# Reading the interface of an ADP-ribosylation factor minibinder

The starting design is a 69-residue minibinder modeled against ADP-ribosylation factor from Timema, possibly just one domain of it.

Target: MRVLCFPQAVVFVVDSSNQERLLEAHSELAKLMSEKELKDASLLILANKQDVPDCVTIEDLTKQFALHKLCCGRSWHIQACDAQSGTGLHDGLDWLSRQLVAAGVYDIT

Starting design: QSLRERVKKEMEEMEKNGPPDGQPVYIVFAPVSDSKEQKEIFKKFAEELKKRVGDKNVRPAMVSPASSQ

Computed backbone of the complex, before any changes:
């Protein structure tokens, strides 16, 4: 008998400096959140390129993606980051690791 | 071609190696675009996550958005 494995987390990467593609990003995120195999997964959104002067802020991304409504009932976090410097990635990792511990998905120690 | 189908395919590949001892951790990484830079973020993040939760417990799945042609 085979047991299907369910993902415990989704990491969704968006370019916060590319406003032209934010509608596409929102549509793809909404599709992911509607998948029943992902209903219990924690969601980490990595908002890359927050160092760019005209980027969409974390606050505006949260509003534009309607994250409080879209992700109601699930653990989620949006994290500002800059992949070239690595800024923000450790904070996202910390949050996600805590969600996985809370879900009992790995041994502590 | 849908993101759902691609995620299911990756989960089947993870199962194909047999169940490990204990409960495996399956993490899906779903970049919104094909941009090279976003793929690099994804790879760096997966590497660091593997260090925190164990290399054998993280099975990243990199899928393209369904809207790509």
């Amino acid at each position: 008998m085979r047991v299907l494995c369910f993902p415990q987390a989704v990491v969704f990467v968006v370019d916060s400096s590319n406003q032209e593609r934010l509608l596409e990003a929102h549509s793809e995120l909404a599709k992911l959140m509607s998948e029943k195999e992902l209903k219990d997964a924690s969601l980490l959104i990595l908002a890359n390129k927050q160092d760019v002067p005209d980027c969409v802020t974390i606050e505006d991304l949260t509003k534009q993606f309607a994250l409080h409504k879209l992700c109601c009932g699930r653990s989620w976090h949006i994290q500002a980051c800059d992949a070239q410097s690595g800024t923000g990635l450790h904070d996202g990792l910390d949050w996600l690791s805590r969600q996985l511990v809370a879900a009992g998905v790995y041994d502590i120690t | 071609q849908s993101l759902r189908e691609r995620v299911k395919k990756e989960m089947e590949e993870m199962e194909k190696n047999g169940p490990p001892d204990g409960q495996p951790v399956y993490i899906v990484f779903a970049p919104v675009s094909d941009s090279k830079e976003q793929k690099e973020i994804f790879k760096k993040f997966a590497e660091e996550l593997k260090k925190r939760v164990g290399d054998k417990n993280v099975r990243p799945a990199m899928v393209s958005p369904a809207s790509s042609q």

The binder's first strand pairs with the target strand running from Q8 to V13. Its first helix offers R4 and K8 to target E35 and E37, while its second helix rests F45 and L49 on a hydrophobic patch around target L93. All structures are computed, so every binding effect is a prediction, not a measurement.

Each variant is compared with the template, the best design so far. Changes always refer to binder residues.

## Variant 1

What do L3F and E15L do in the first helix?

Prediction: The pair is expected to hurt, and the template stays. L3 sits against target L32, while E15 only grazes target R2, V3 and L4. The variant cannot be placed reliably, so the cause is unclear.

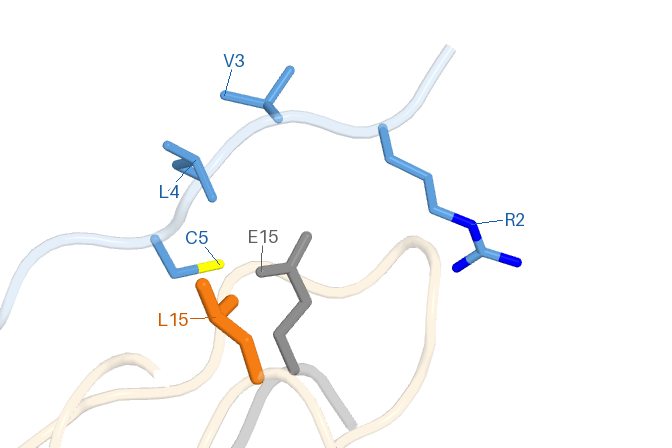
E15L near target R2, V3, L4 and C5, with the old side chain gray, the new one orange and the target blue. In every panel, a dashed line is a polar contact in that particular model; the text goes by what most predictions agree on, which may be fewer bonds.

## Variant 2

How do M11L in the first helix and P65H near the C-terminus fare?

Prediction: They are computed to be neutral and are not kept. Residue 11 stays on target P7 but trades F6 for E37. H65 adds a hydrogen bond to target E28, perhaps offsetting the loss of binder K8's salt bridge.

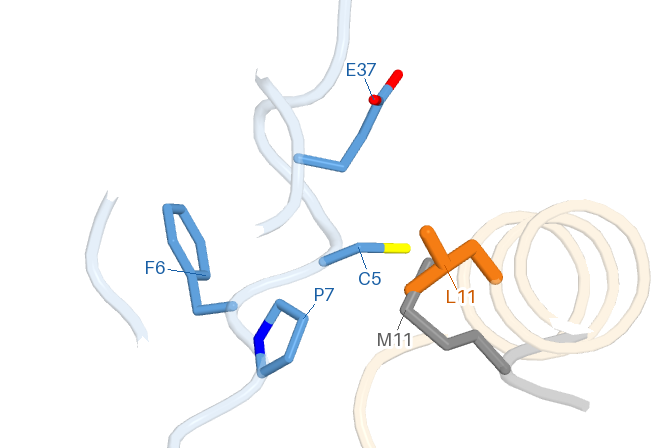
M11L beside target F6, P7 and E37.

## Variant 3

What follows from V25M in the strand and V53E in the second helix?

Prediction: Binding is expected to stay about the same, as does the template. Residue 25 leaves target V105 and takes over binder Y26's backbone bond to target Q8. E53 barely reaches target Y106, which valine packed against.

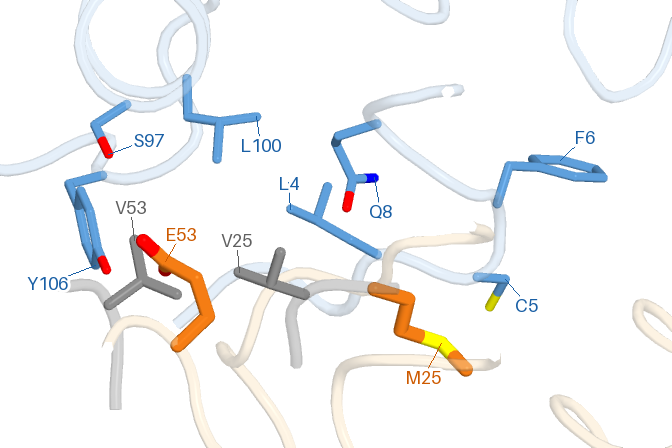
V25M and V53E with target Q8, S97, L100 and Y106.

## Variant 4

What happens with Y26T in the strand and F45Y in the second helix?

Prediction: Little difference is expected, and neither is retained. T26 keeps target P7 but loses C5 and the Q8 backbone bond. Y45 gives up target V11 and L96 but hydrogen-bonds to the backbone of L89 and L93, which may accommodate its hydroxyl.

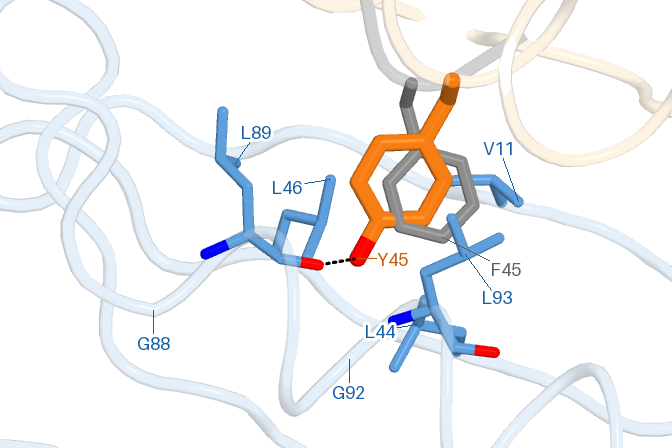
F45Y among target L44, L46, L89 and L93.

## Variant 5

How does the binder take V28R in the strand and A30V just beyond it?

Prediction: This variant is expected to be a weaker binder and is dropped. Both original residues bond to the backbone of target V11. No dependable pose emerges, though charge or bulk could disturb this largely hydrophobic junction.

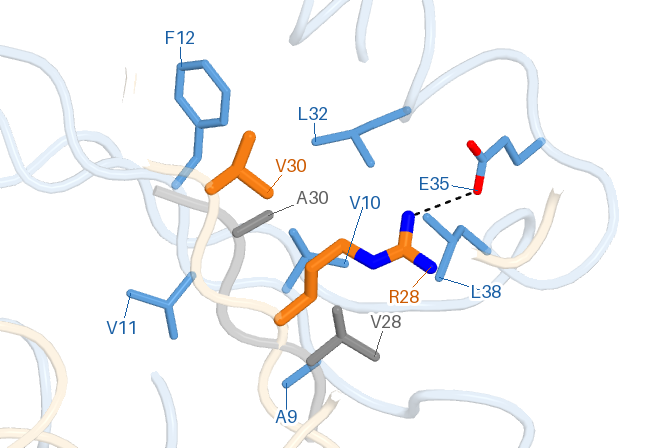
V28R and A30V near target V11, F12 and L32.

## Variant 6

What do the helix changes M11F and K44R bring?

Prediction: The computed effect is neutral, leaving the template unchanged. F11 keeps target F6 and P7 and adds E37, although binder K8 loses its salt bridge. R44, still a long cation, preserves the hydrogen bond to target A83's backbone and reaches L89.

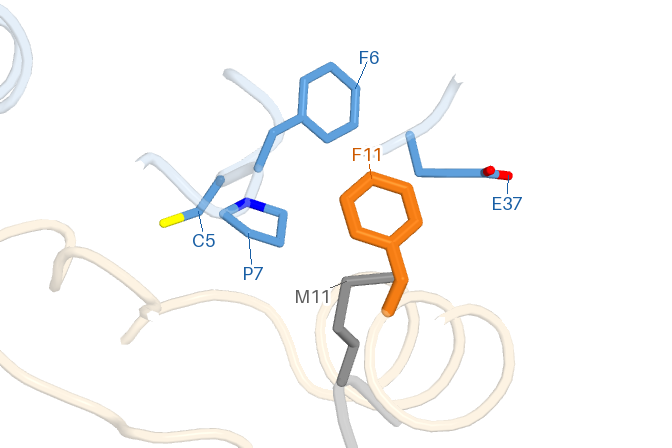
M11F beside target F6, P7 and E37.

## Variant 7

What comes of the loop changes S35P and P65H?

Prediction: The variant is expected to be a much stronger binder and becomes the template. Neither new residue touches the target steadily, whereas P65 lay against target E28. The pose shifts: binder L3 moves from target L32 to E28, and binder R4 meets target K31. Proline may stiffen its loop, but S35P is not tested alone, and the contacts do not explain the gain.

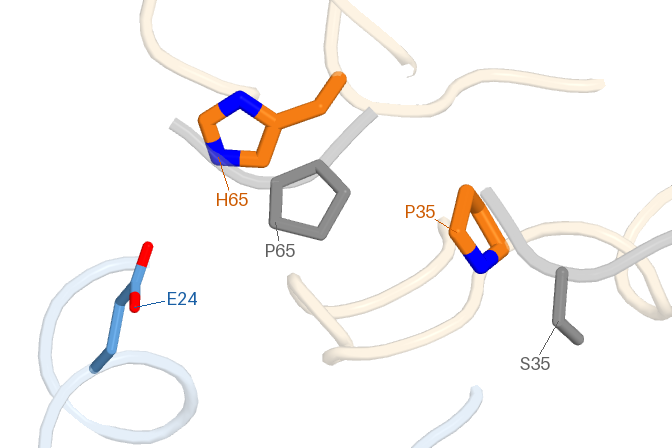
P65H and S35P with target E24, the old binder overlaid on the new pose.

## Variant 8

How do S2V at the N-terminus and I27M in the strand compare?

Prediction: They are computed to be strongly unfavorable and are discarded. V2 loses serine's faint contact with target E28 and K31, while M27 keeps target V11 and adds V13. Binder L3 and R4 lose their new contacts, which may outweigh the added packing.

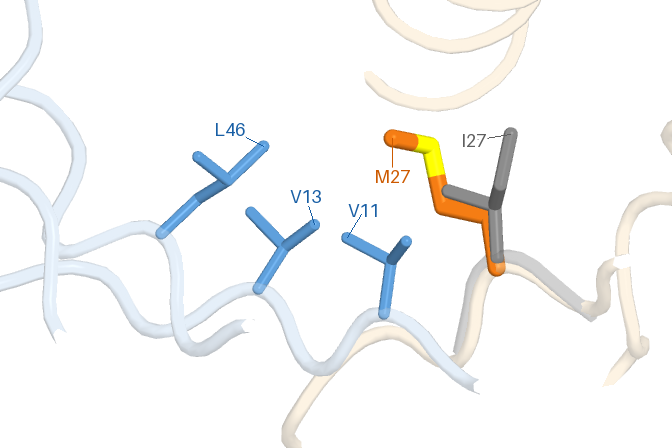
I27M near target V11, V13 and L46.

## Variant 9

What about E15K in the first helix and R52Y in the second?

Prediction: These changes are expected to hurt badly, so the template stands. Residue 15 hardly engages the target either way. Y52 still lies on target L93 and S97 but loses arginine's salt bridge to D94 and hydrogen bond to H90, a plausible cost.

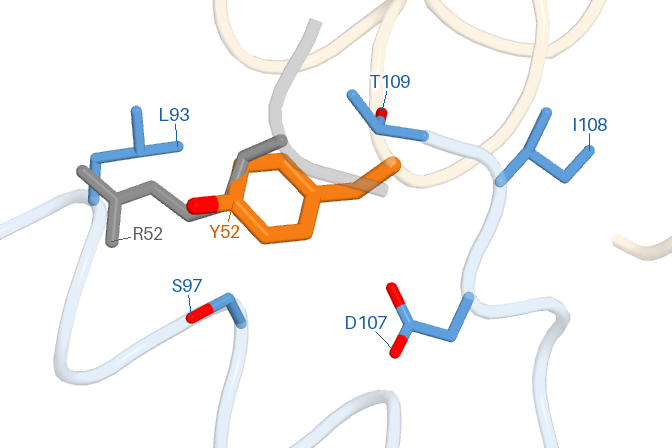
R52Y near target L93 and S97, the old binder overlaid on the new pose.

## Variant 10

What is the effect of Q23F and V28P in the strand?

Prediction: A much weaker binder is expected, and it is set aside. F23 keeps target V105 and gains P7 but loses Q8 and a hydrogen bond to F6's backbone. P28 still touches target F12 and L32, but proline has no amide hydrogen, and the backbone bond to V11 disappears. That gap may weaken the strand pairing.

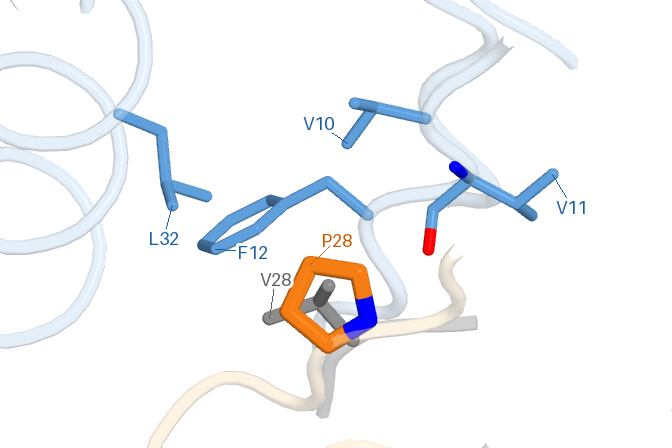
V28P among target V10, V11, F12 and L32.

## Variant 11

What results from Q23F with S67P in the tail?

Prediction: The pair is expected to help and forms the new template. F23 lies against target P7, L100 and G104, a nonpolar site suited to its ring, and binder P24 and Y26 gain backbone bonds to target A9. Residue 67 has no steady contact before or after. Neither change is isolated, but V28P now looks the likelier liability in variant 10.

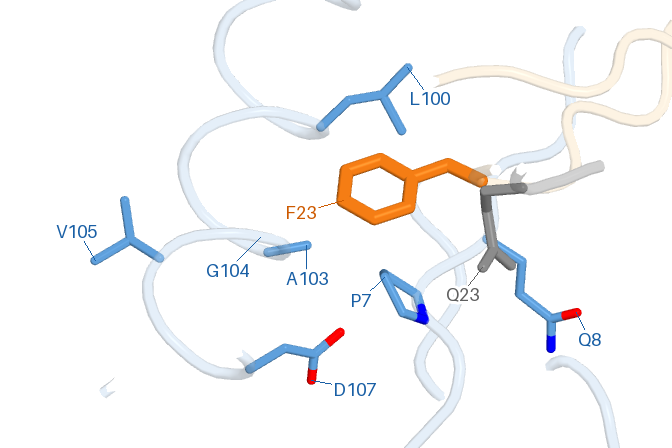
Q23F beside target P7, L100 and G104.

## Variant 12

Where do K8H in the first helix and S33W in the loop after the strand lead?

Prediction: The combination is computed to be unfavorable and is not adopted. H8 replaces a salt bridge to target E35 with hydrogen bonds to E35 and E37. W33 spreads across target V13 to D15, N48 and K49 but gives up serine's hydrogen bonds to N18. Either polar loss could outweigh the packing.

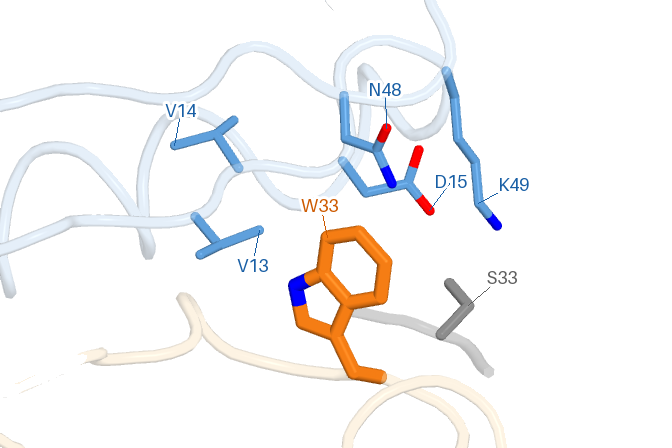
S33W near target V13, D15, N48 and K49, the old binder overlaid on the new pose.

## Variant 13

What do F23Q in the strand and P31Q in the following loop do?

Prediction: Similar binding is expected, so the template keeps F23 and P31. Q23 still touches target P7 and L100 and bonds to P7's backbone. Q31 leaves target E24 and E28 for A25 and a hydrogen bond to D15's backbone. Unless Q31 compensates, the ring at 23 is dispensable.

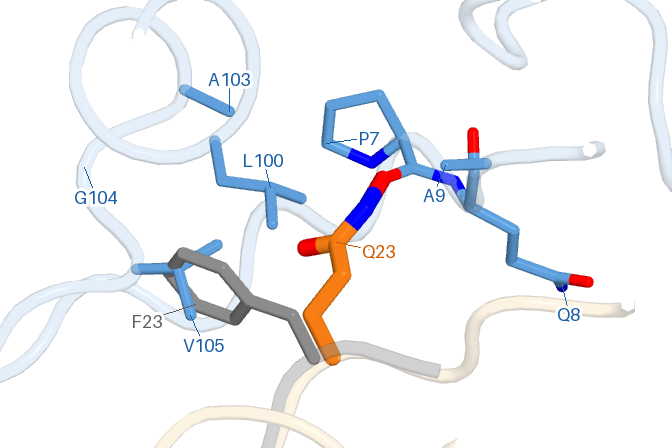
F23Q beside target P7, Q8, L100 and V105.

## Variant 14

How do S33Y in the loop and K44D in the second helix fare?

Prediction: They are expected to hurt greatly and are not kept. Y33 bonds to target N48 but, like tryptophan, loses N18. Short, acidic D44 loses lysine's contact with target L89 and its bonds to the A83 and Q84 backbone, whose carbonyls would suit a donor. Both changes may contribute.

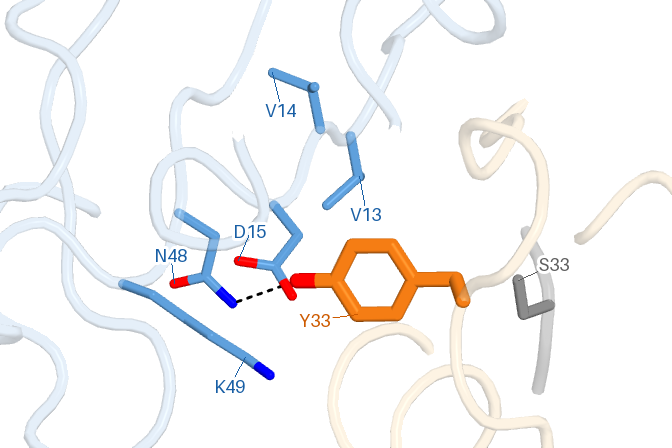
S33Y near target V13, D15 and N48, the old binder overlaid on the new pose.

## Variant 15

What follows from P24D in the strand and H65E near the C-terminus?

Prediction: The computed effect is very unfavorable, and the template remains. D24 keeps the backbone bond to target A9 and adds one to P7 but no longer packs against Q8. E65 loses histidine's slight contact with target E28, possibly through charge repulsion. Binder L3 and R4 also lose target E28 and K31.

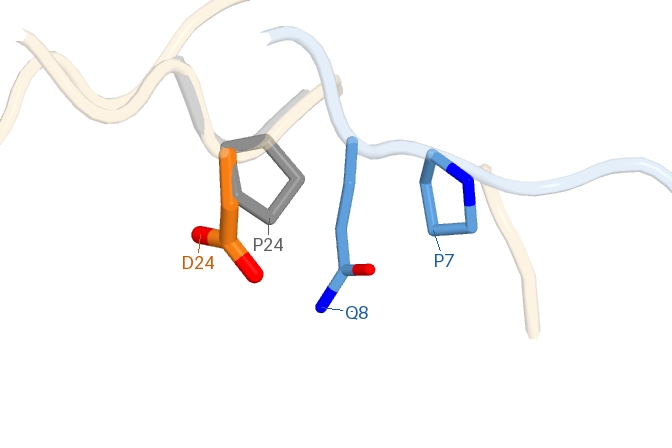
P24D beside target P7 and Q8.

## Variant 16

What happens with P24Y and I27S in the strand?

Prediction: This variant is expected to be a far weaker binder and is dropped. P24 and I27 normally rest against target Q8 and V11. Losing proline's rigidity or isoleucine's hydrophobic surface could matter, but without a reliable pose the cause remains open.

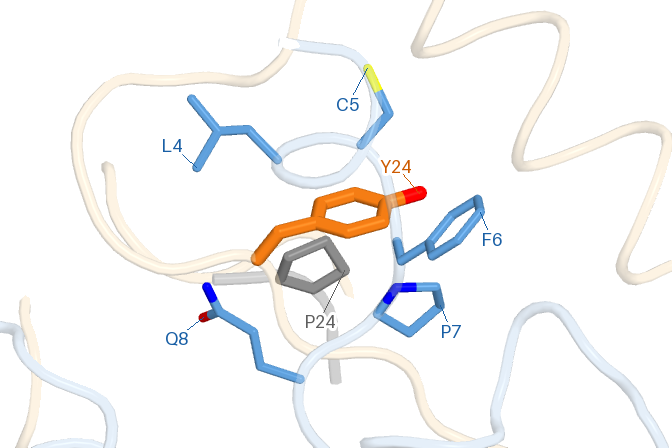
P24Y near target F6, P7 and Q8.

## The final design

Variant 11 is the best overall, carrying Q23F, S35P, P65H and S67P. It is expected to be a much stronger binder than the start, and its interface is modeled with confidence.

Final design: QSLRERVKKEMEEMEKNGPPDGFPVYIVFAPVSDPKEQKEIFKKFAEELKKRVGDKNVRPAMVSHAPSQ

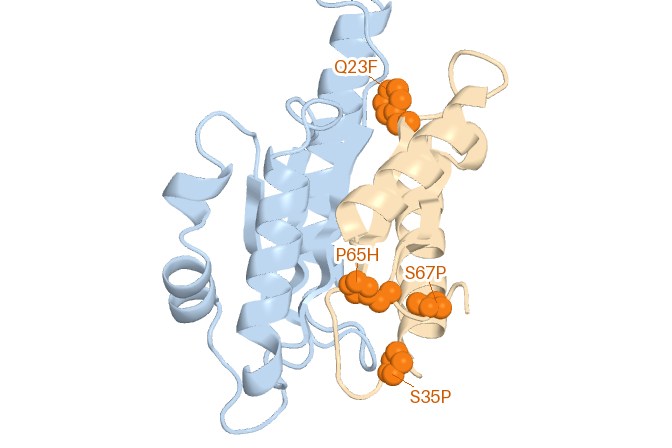
The final complex, with the target pale blue, the binder pale orange and side chains that differ from the start as orange spheres.

## What this target wants

The predictions favor unbroken backbone pairing between binder residues 24 to 30 and target A9, V11 and V13, with P24 and nonpolar I27, V28 and A30. Binder F45, L49 and V53 supply hydrophobic cover around target L93, L96 and L100, although the starting pose tolerates tyrosine at 45 and glutamate at 53.

Around this core, the favored designs keep a long cation at 44 for the target backbone near A83, arginine at 52 near target H90 and D94, and small, polar S33 for target N18. In the first helix, L3 meets target E28, and basic R4 and K8 face target E35. Position 23 appears to accept phenylalanine or glutamine. The loop pair P35 and H65 accompanies the largest predicted gain without steady contacts of its own.

The predictions argue against proline or arginine at 28, aromatics at 33, tyrosine at 52, acids at 44 or 65, and replacing P24 or I27. Each was tested alongside another change, so these cautions remain inferences.